Side-chain changes in a minibinder designed against Immunity protein 50

The target is Immunity protein 50 from Cytophagales, possibly a single domain of it.

Target sequence: MEIELEELLSNYVVGDGQISTLKINLDYHDDSKSTTTVELFIRKRAKKDKLEKCKIELQFEKVIEVGISEDFGSSYYSDITLVKQENGSYYFSLDPYGNTGQPHADDNLVITAKSLYIHIEGKKAASDIKS

Starting sequence of the 94-residue minibinder: MEEELDKELKKFSKISSKLPGSVTRNFEYKRIGDAVLLKAQSKADGETESVEIILKPEEQTKENFSKFFDLMRQIFKSLTEKALNKFLAKEEKQ

The two are predicted to dock like this:
Amino acid sequence: MEIELEELLSNYVVGDGQISTLKINLDYHDDSKSTTTVELFIRKRAKKDKLEKCKIELQFEKVIEVGISEDFGSSYYSDITLVKQENGSYYFSLDPYGNTGQPHADDNLVITAKSLYIHIEGKKAASDIKS
Amino acid sequence: MEEELDKELKKFSKISSKLPGSVTRNFEYKRIGDAVLLKAQSKADGETESVEIILKPEEQTKENFSKFFDLMRQIFKSLTEKALNKFLAKEEKQ
């Protein structure tokens, strides 16, 4: 199910999660062909402080920049930054400097792209049952 | 010139328009159960180099991740240097 960035940030806890997939494809001749896919195990806000496990796919297209540190020893992360910048691009970090929620020059695991598509994977078969 | 290449190889940072021809770099980290797949591939000037490993839980150490990233850096550096050297050699002949 595709969702907008505002819904993701309002109804989900994206921080304190686990990286399932990080796939980066960079074309140094034609940036419009560069993509990055990030799959995360995160939590959905349910009623009355309950959090339900879910899996999300962040599909970045027309990637402008990818910065990955060599400290890729743990799949668990704590803080994130994910914003739509004033120029219309999307900025994502899985290892932000400080807890500001805003882009910072010292951020790590950074992806900047012109387009972002967000897909939520439902829980196995149970999520297909209406009501 | 070496500083420019080294900067590019440390991170997937900043795409340069000075690289000749089509250059691609691909990296994948994927959890498969308790195992982790690491894959890196670079393509330049028709040549391709790649490395792929699967780390079992007991193999997911800082040392083994560092070894993989060293190999990935070598692959990215090798093909980038080859493409750049061909460009510079062609430019000098003109």

All structures described here, and all gains, losses and neutral effects, are computational estimates rather than measurements.

The first variant combines R25Y and R31K in the binder's first strand, and computed binding goes down. Both positions keep their backbone hydrogen bonds, to target L26 and S20 respectively. K31 lies against target Q18 and S20 as the arginine does, but Y25 loses the side-chain contact that R25 makes with target Y28. That loss may contribute, although the two changes are not tested separately. The starting sequence remains the working design.

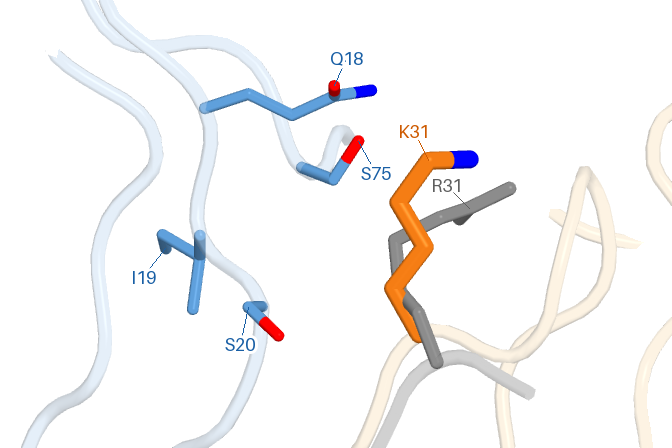
R31K beside target Q18, I19, S20 and S75, with the old side chain in gray, the new one in orange and target residues in blue. Only one of the repeated predictions is pictured each time, with dashes for its possible hydrogen bonds; the text counts only contacts that most of the models share.

With Y29I, in the same strand, predicted affinity falls sharply. Binder Y29 rests against target I19 and F72, whereas isoleucine touches L22 instead and preserves the backbone hydrogen bond to it. The shorter, branched side chain probably cannot span the hydrophobic surface that the ring covers. New contacts elsewhere, with target Y28, S69 and D71, do not compensate, and Y29 is retained.

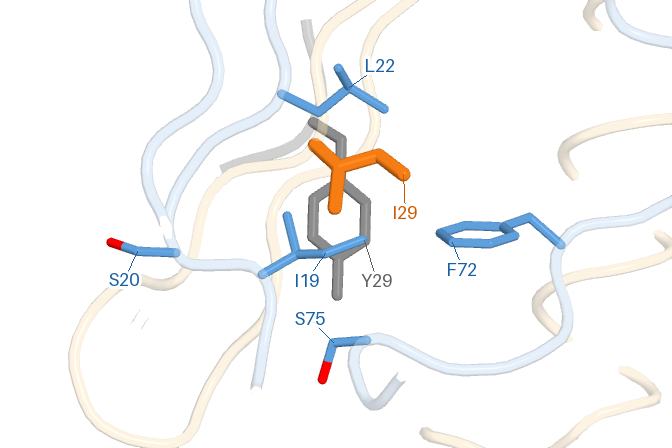
Y29I with target I19, L22, F72 and S75.

The loop changes L9G and I15K together are computed to be favorable. Neither leucine nor glycine at binder position 9 has a stable contact with the target. I15 only grazes target Y28, while K15 forms a salt bridge with target E65. The charge pair could help, as could the extra backbone freedom of glycine, but their contributions cannot be separated. Both changes enter the working design.

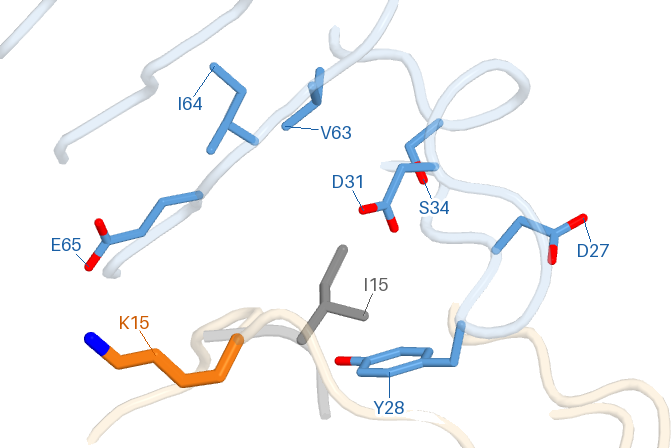
I15K with target Y28, D31, I64 and E65.

A variant carrying R25Y, F27I and Y29W, all in the first strand, underperforms in silico. Backbone pairing survives, and Y25 here stays against target Y28. W29 keeps the contacts with target I19 and F72 and adds S75. I27, however, touches only target I24, where phenylalanine also reaches L22 and F72, and binder F12 loses I24. Thinner hydrophobic packing is a plausible cause, though no single change can be blamed. None is kept.

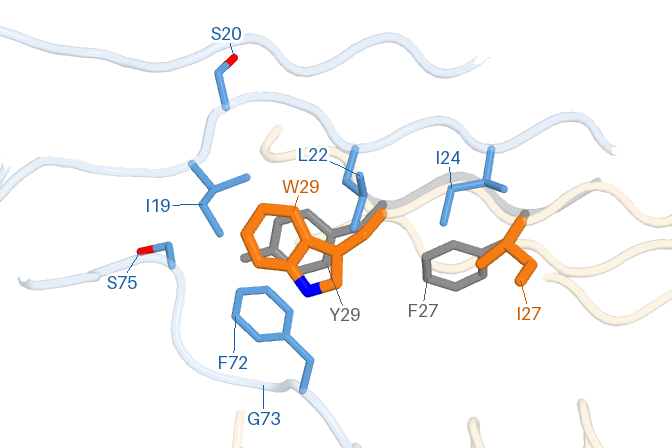
Y29W and F27I with target I19, L22, I24, F72 and S75.

L19F leaves predicted affinity essentially unchanged. In this binder loop, leucine sits against target Y28, while phenylalanine makes only marginal contact with the neighboring H29. The larger ring brings no evident benefit in this sequence, and the working design keeps leucine.

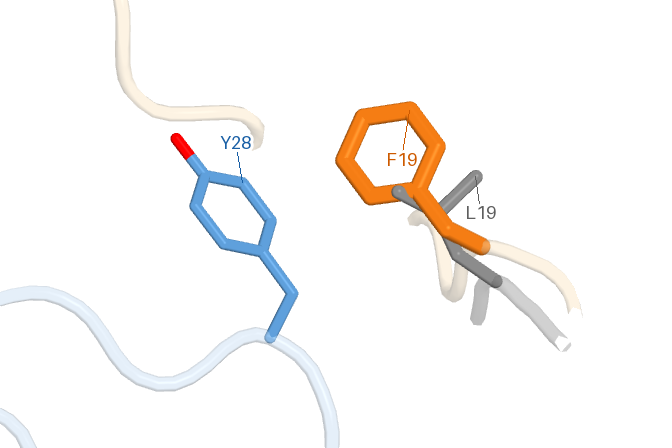
L19F near target Y28.

When L19Y in the loop is combined with R25K and E28Q in the first strand, computed binding goes down steeply. In the working design, binder L19 and R25 both touch target Y28, and binder E28 lies against target K23. The variant cannot be placed reliably on the target, so its contacts offer no explanation. Altering two partners of Y28 while removing a negative charge near a lysine may be too disruptive, and the set is discarded.

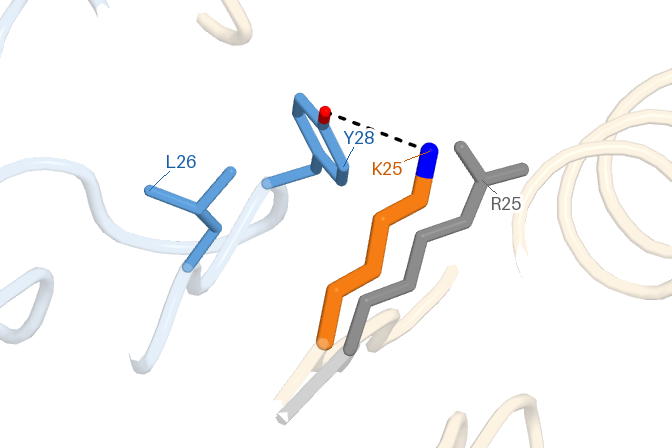
R25K with target L26 and Y28.

The strand changes V23Y, R25Y and E28W are together computed to be strongly unfavorable. They replace the binder valine and arginine that touch target Y28, and the glutamate beside target K23, with bulky aromatic residues. Again no dependable binding arrangement emerges. Crowding along the paired strands is conceivable but cannot be confirmed, and the working design stands.

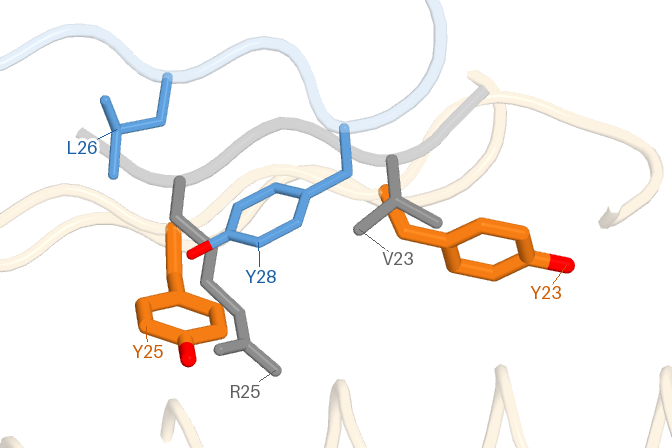
R25Y and V23Y near target L26 and Y28, with the variant superimposed on the earlier design's pose.

Computed binding holds steady with K30Q. Lysine and glutamine at this position of the first strand both merely brush target S20 and T21, which suggests that the positive charge contributes little to the interface. The change is not adopted.

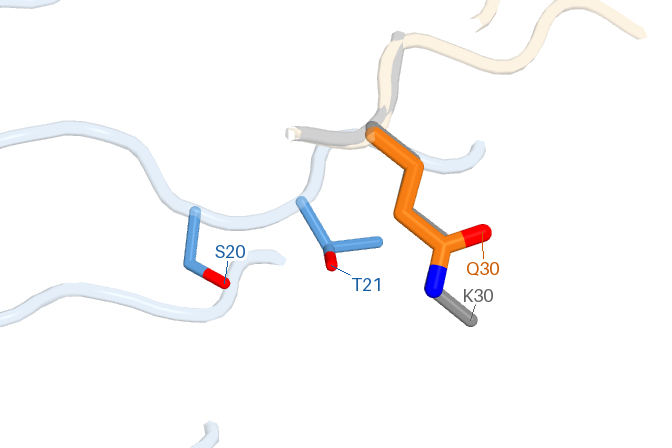
K30Q with target S20 and T21.

Pairing S17L in the loop with F69W in the binder's helix is computed to be neutral. L17 remains peripheral, lightly touching target Y28 and now D31. W69 gives up the phenylalanine's contacts with target E70 and F72 and only skims I68, and binder R31 loses target Q18. Meanwhile, binder K11 and G21 gain backbone hydrogen bonds to target I68 and H29. These gains and losses may cancel, and neither change is retained.

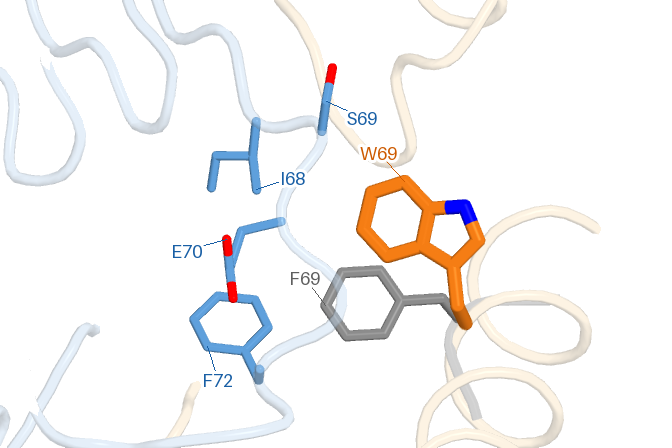
F69W with target I68, S69, E70 and F72.

Predicted affinity is lower with F27Y and R31Y. Both strand positions keep their backbone hydrogen bonds, but Y27 loses target L22 while holding I24 and F72, and Y31 loses target Q18. Binder K30 moves against target T21. A hydroxyl may fit poorly in the hydrophobic site around position 27, or a rigid ring may suit position 31 less than a flexible chain does. The pair does not distinguish these possibilities and is set aside.

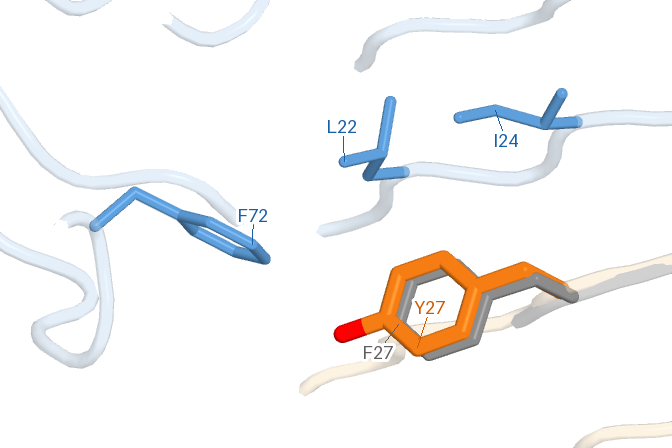
F27Y with target L22, I24 and F72.

The variant with F12L and V23F performs on a par with the working design in silico. In the loop, the smaller L12 keeps target I68, loses I24 and L26, and gains a backbone hydrogen bond to V66. On the strand, F23 preserves valine's backbone and side-chain contacts with target Y28, and binder G21 gains a hydrogen bond to target H29. Position 23 thus appears to have room for a larger hydrophobic residue, but the pair is not carried forward.

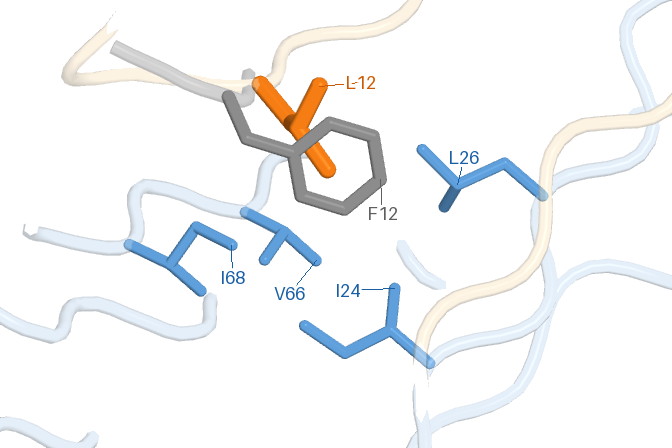
F12L with target I24, L26, V66 and I68.

R31M in the strand and F65H in the helix together have no clear effect on predicted affinity. Methionine keeps the contact with target Q18 and the backbone bond to S20, and also lies against S20, so an uncharged chain can serve here. H65 touches target F72 as well as G73. Binder Y29 and S66 gain hydrogen bonds to the target's S75 backbone and D71, but binder D70 comes close to D71, a like-charge pairing that may offset the gains. Both changes are left out.

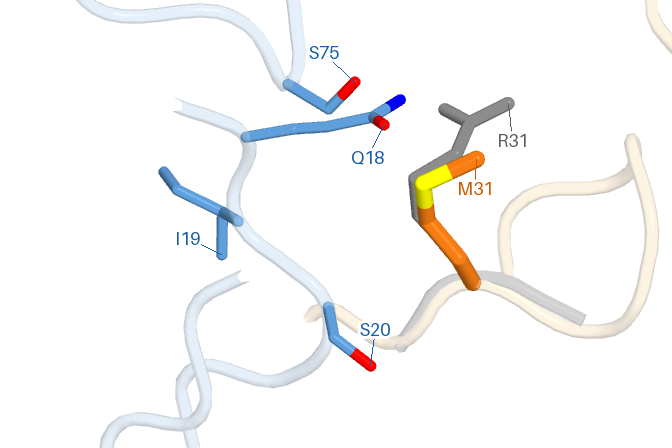
R31M with target Q18, I19, S20 and S75.

With the loop change S13R, computed binding stays level. Binder S13 has a hydrogen bond to target Y28 that involves backbone atoms, whereas arginine makes no persistent contact. That bond appears dispensable, and serine stays in the working design.

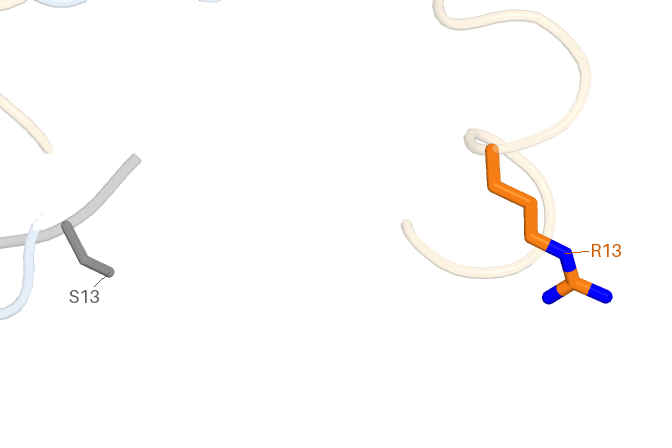
S13R with the old binder superimposed on the new pose and no target residue near enough to be drawn.

Two lysine-to-arginine changes, K15R and K30R, are jointly computed to be neutral. In the loop, R15 loses the salt bridge to target E65 and only lightly touches Y28 and I64. On the strand, R30 stays at the margin of target S20 and T21. The lack of a penalty cautions against crediting the earlier L9G and I15K gain to that salt bridge alone. Both lysines are kept.

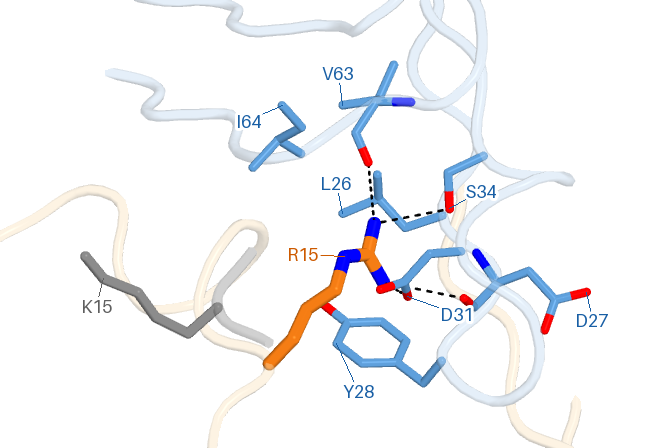
K15R with target Y28, D31, V63 and I64.

Predicted affinity is about the same with K14L, F27Y and F65Y. In the loop, L14 keeps target L26 and gains a backbone hydrogen bond to V66, but loses the lysine's contact with Y28 and its salt bridge to D31. Y27 holds target L22 and I24 but not F72. In the helix, Y65 shifts from target G73 to F72, which binder F69 no longer touches, while binder S13 and K62 pick up target E65 and D71. Tyrosine at 27 is therefore tolerated in this setting, perhaps through redistributed contacts. The working design is unchanged.

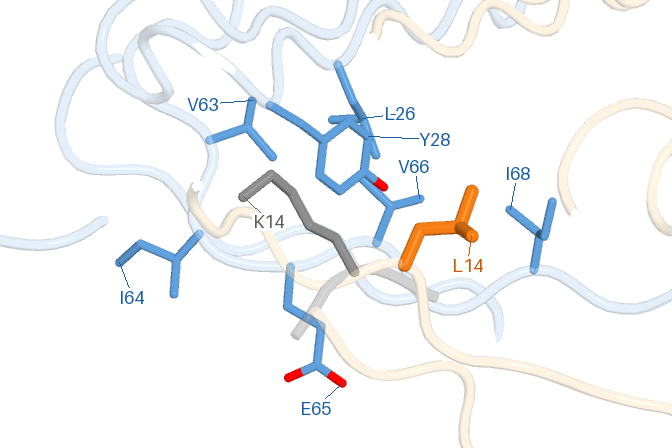
K14L with target L26, Y28, V66 and I68.

R25H with R73E neither outperforms nor underperforms the working design in silico. On the strand, histidine retains the backbone bond to target L26 and the contact with Y28, to which it adds a hydrogen bond. In the helix, E73 abolishes the arginine's salt bridge with target E70. Either the effects balance or both are small, and the pair is not taken up.

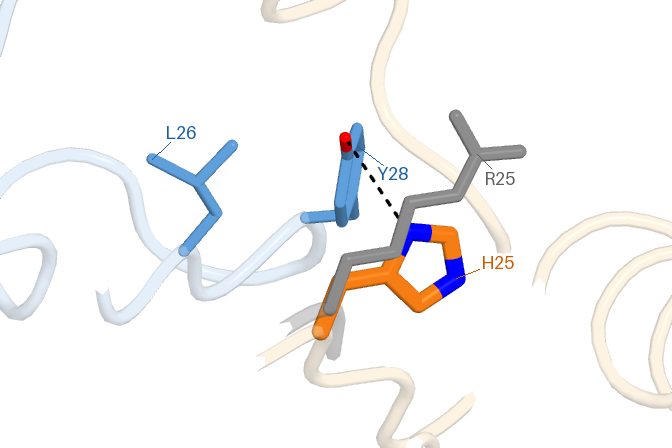
R25H with target L26 and Y28.

R31L alone makes computed binding go up. Like arginine, leucine touches target Q18 and keeps the backbone hydrogen bond to S20, and it also settles against S20. A compact nonpolar side chain may fit this end of the strand with less cost in lost flexibility and hydration. Methionine makes the same contacts without a gain, though only alongside F65H, so the contacts alone do not explain the result. L31 joins the working design.

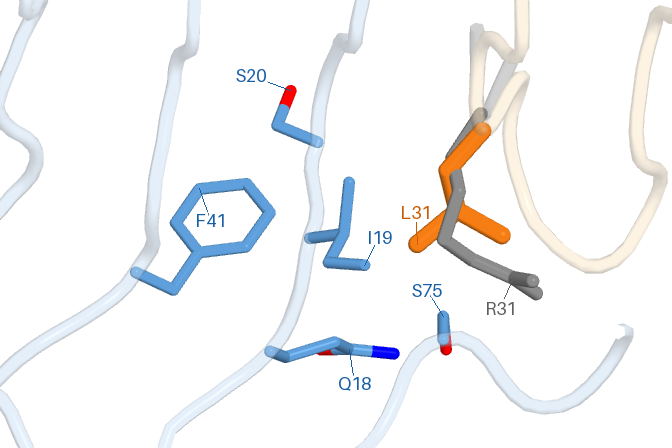
R31L with target Q18, I19, S20 and S75.

Predicted affinity rises when L19F, V23L and I53V are introduced together. In the current working design, binder L19 has no lasting target contact. F19 lies against target Y28 and forms backbone hydrogen bonds with Y28 and H29. L23 maintains valine's contacts with target Y28, and position 53, in the binder's third strand, stays off the interface. Since L19F alone is neutral in the earlier background, any benefit from it probably depends on L23, V53 or the previously added L31. All three changes are kept.

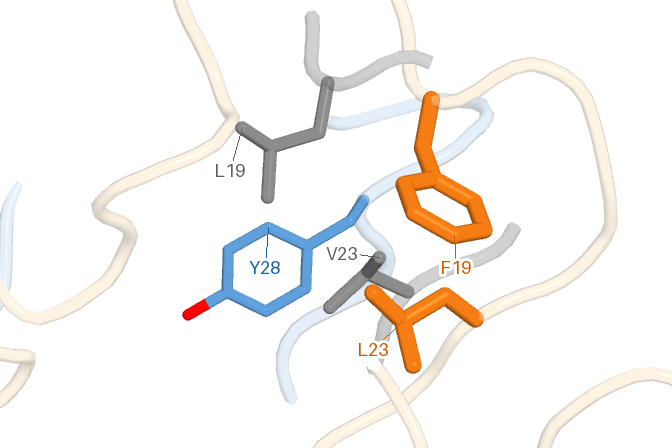
V23L and L19F with target Y28.

The resulting design is the best overall, with a confidently modelled interface and a predicted affinity far higher than that of the starting sequence. It carries L9G, I15K, L19F, V23L, R31L and I53V.

Final sequence: MEEELDKEGKKFSKKSSKFPGSLTRNFEYKLIGDAVLLKAQSKADGETESVEVILKPEEQTKENFSKFFDLMRQIFKSLTEKALNKFLAKEEKQ

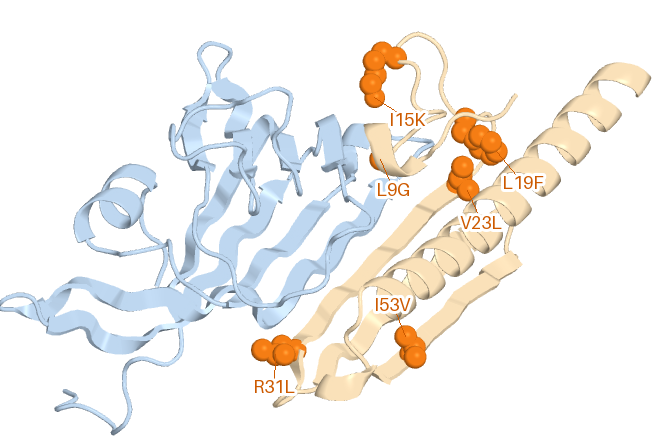
The final complex, with the target in pale blue, the binder in pale orange and side chains that differ from the start as orange spheres.

The predictions favor a binder strand that pairs along the target, with backbone hydrogen bonds from binder positions 23, 25, 27, 29 and 31 to target Y28, L26, I24, L22 and S20. Aromatic residues suit the middle of this strand. Binder Y29 covers target I19 and F72, and F27 meets target I24, I68 and F72, supported from the helix by F69. Leucine is preferred at position 31, against target Q18, S20 and S75. At the other end, target Y28 is well accommodated by hydrophobic binder residues at 19 and 23, together with arginine, or possibly histidine, at 25. Binder positions 13 and 30 appear tolerant of other polar residues, and the salt bridges from 15 and 73 do not seem essential.

The clearest change to avoid is replacing the ring at binder position 29 with a shorter aliphatic side chain. The predictions also disfavor every combination containing tyrosine at 25, isoleucine at 27, tyrosine at 31 or a replacement for E28, although these changes are never assessed alone.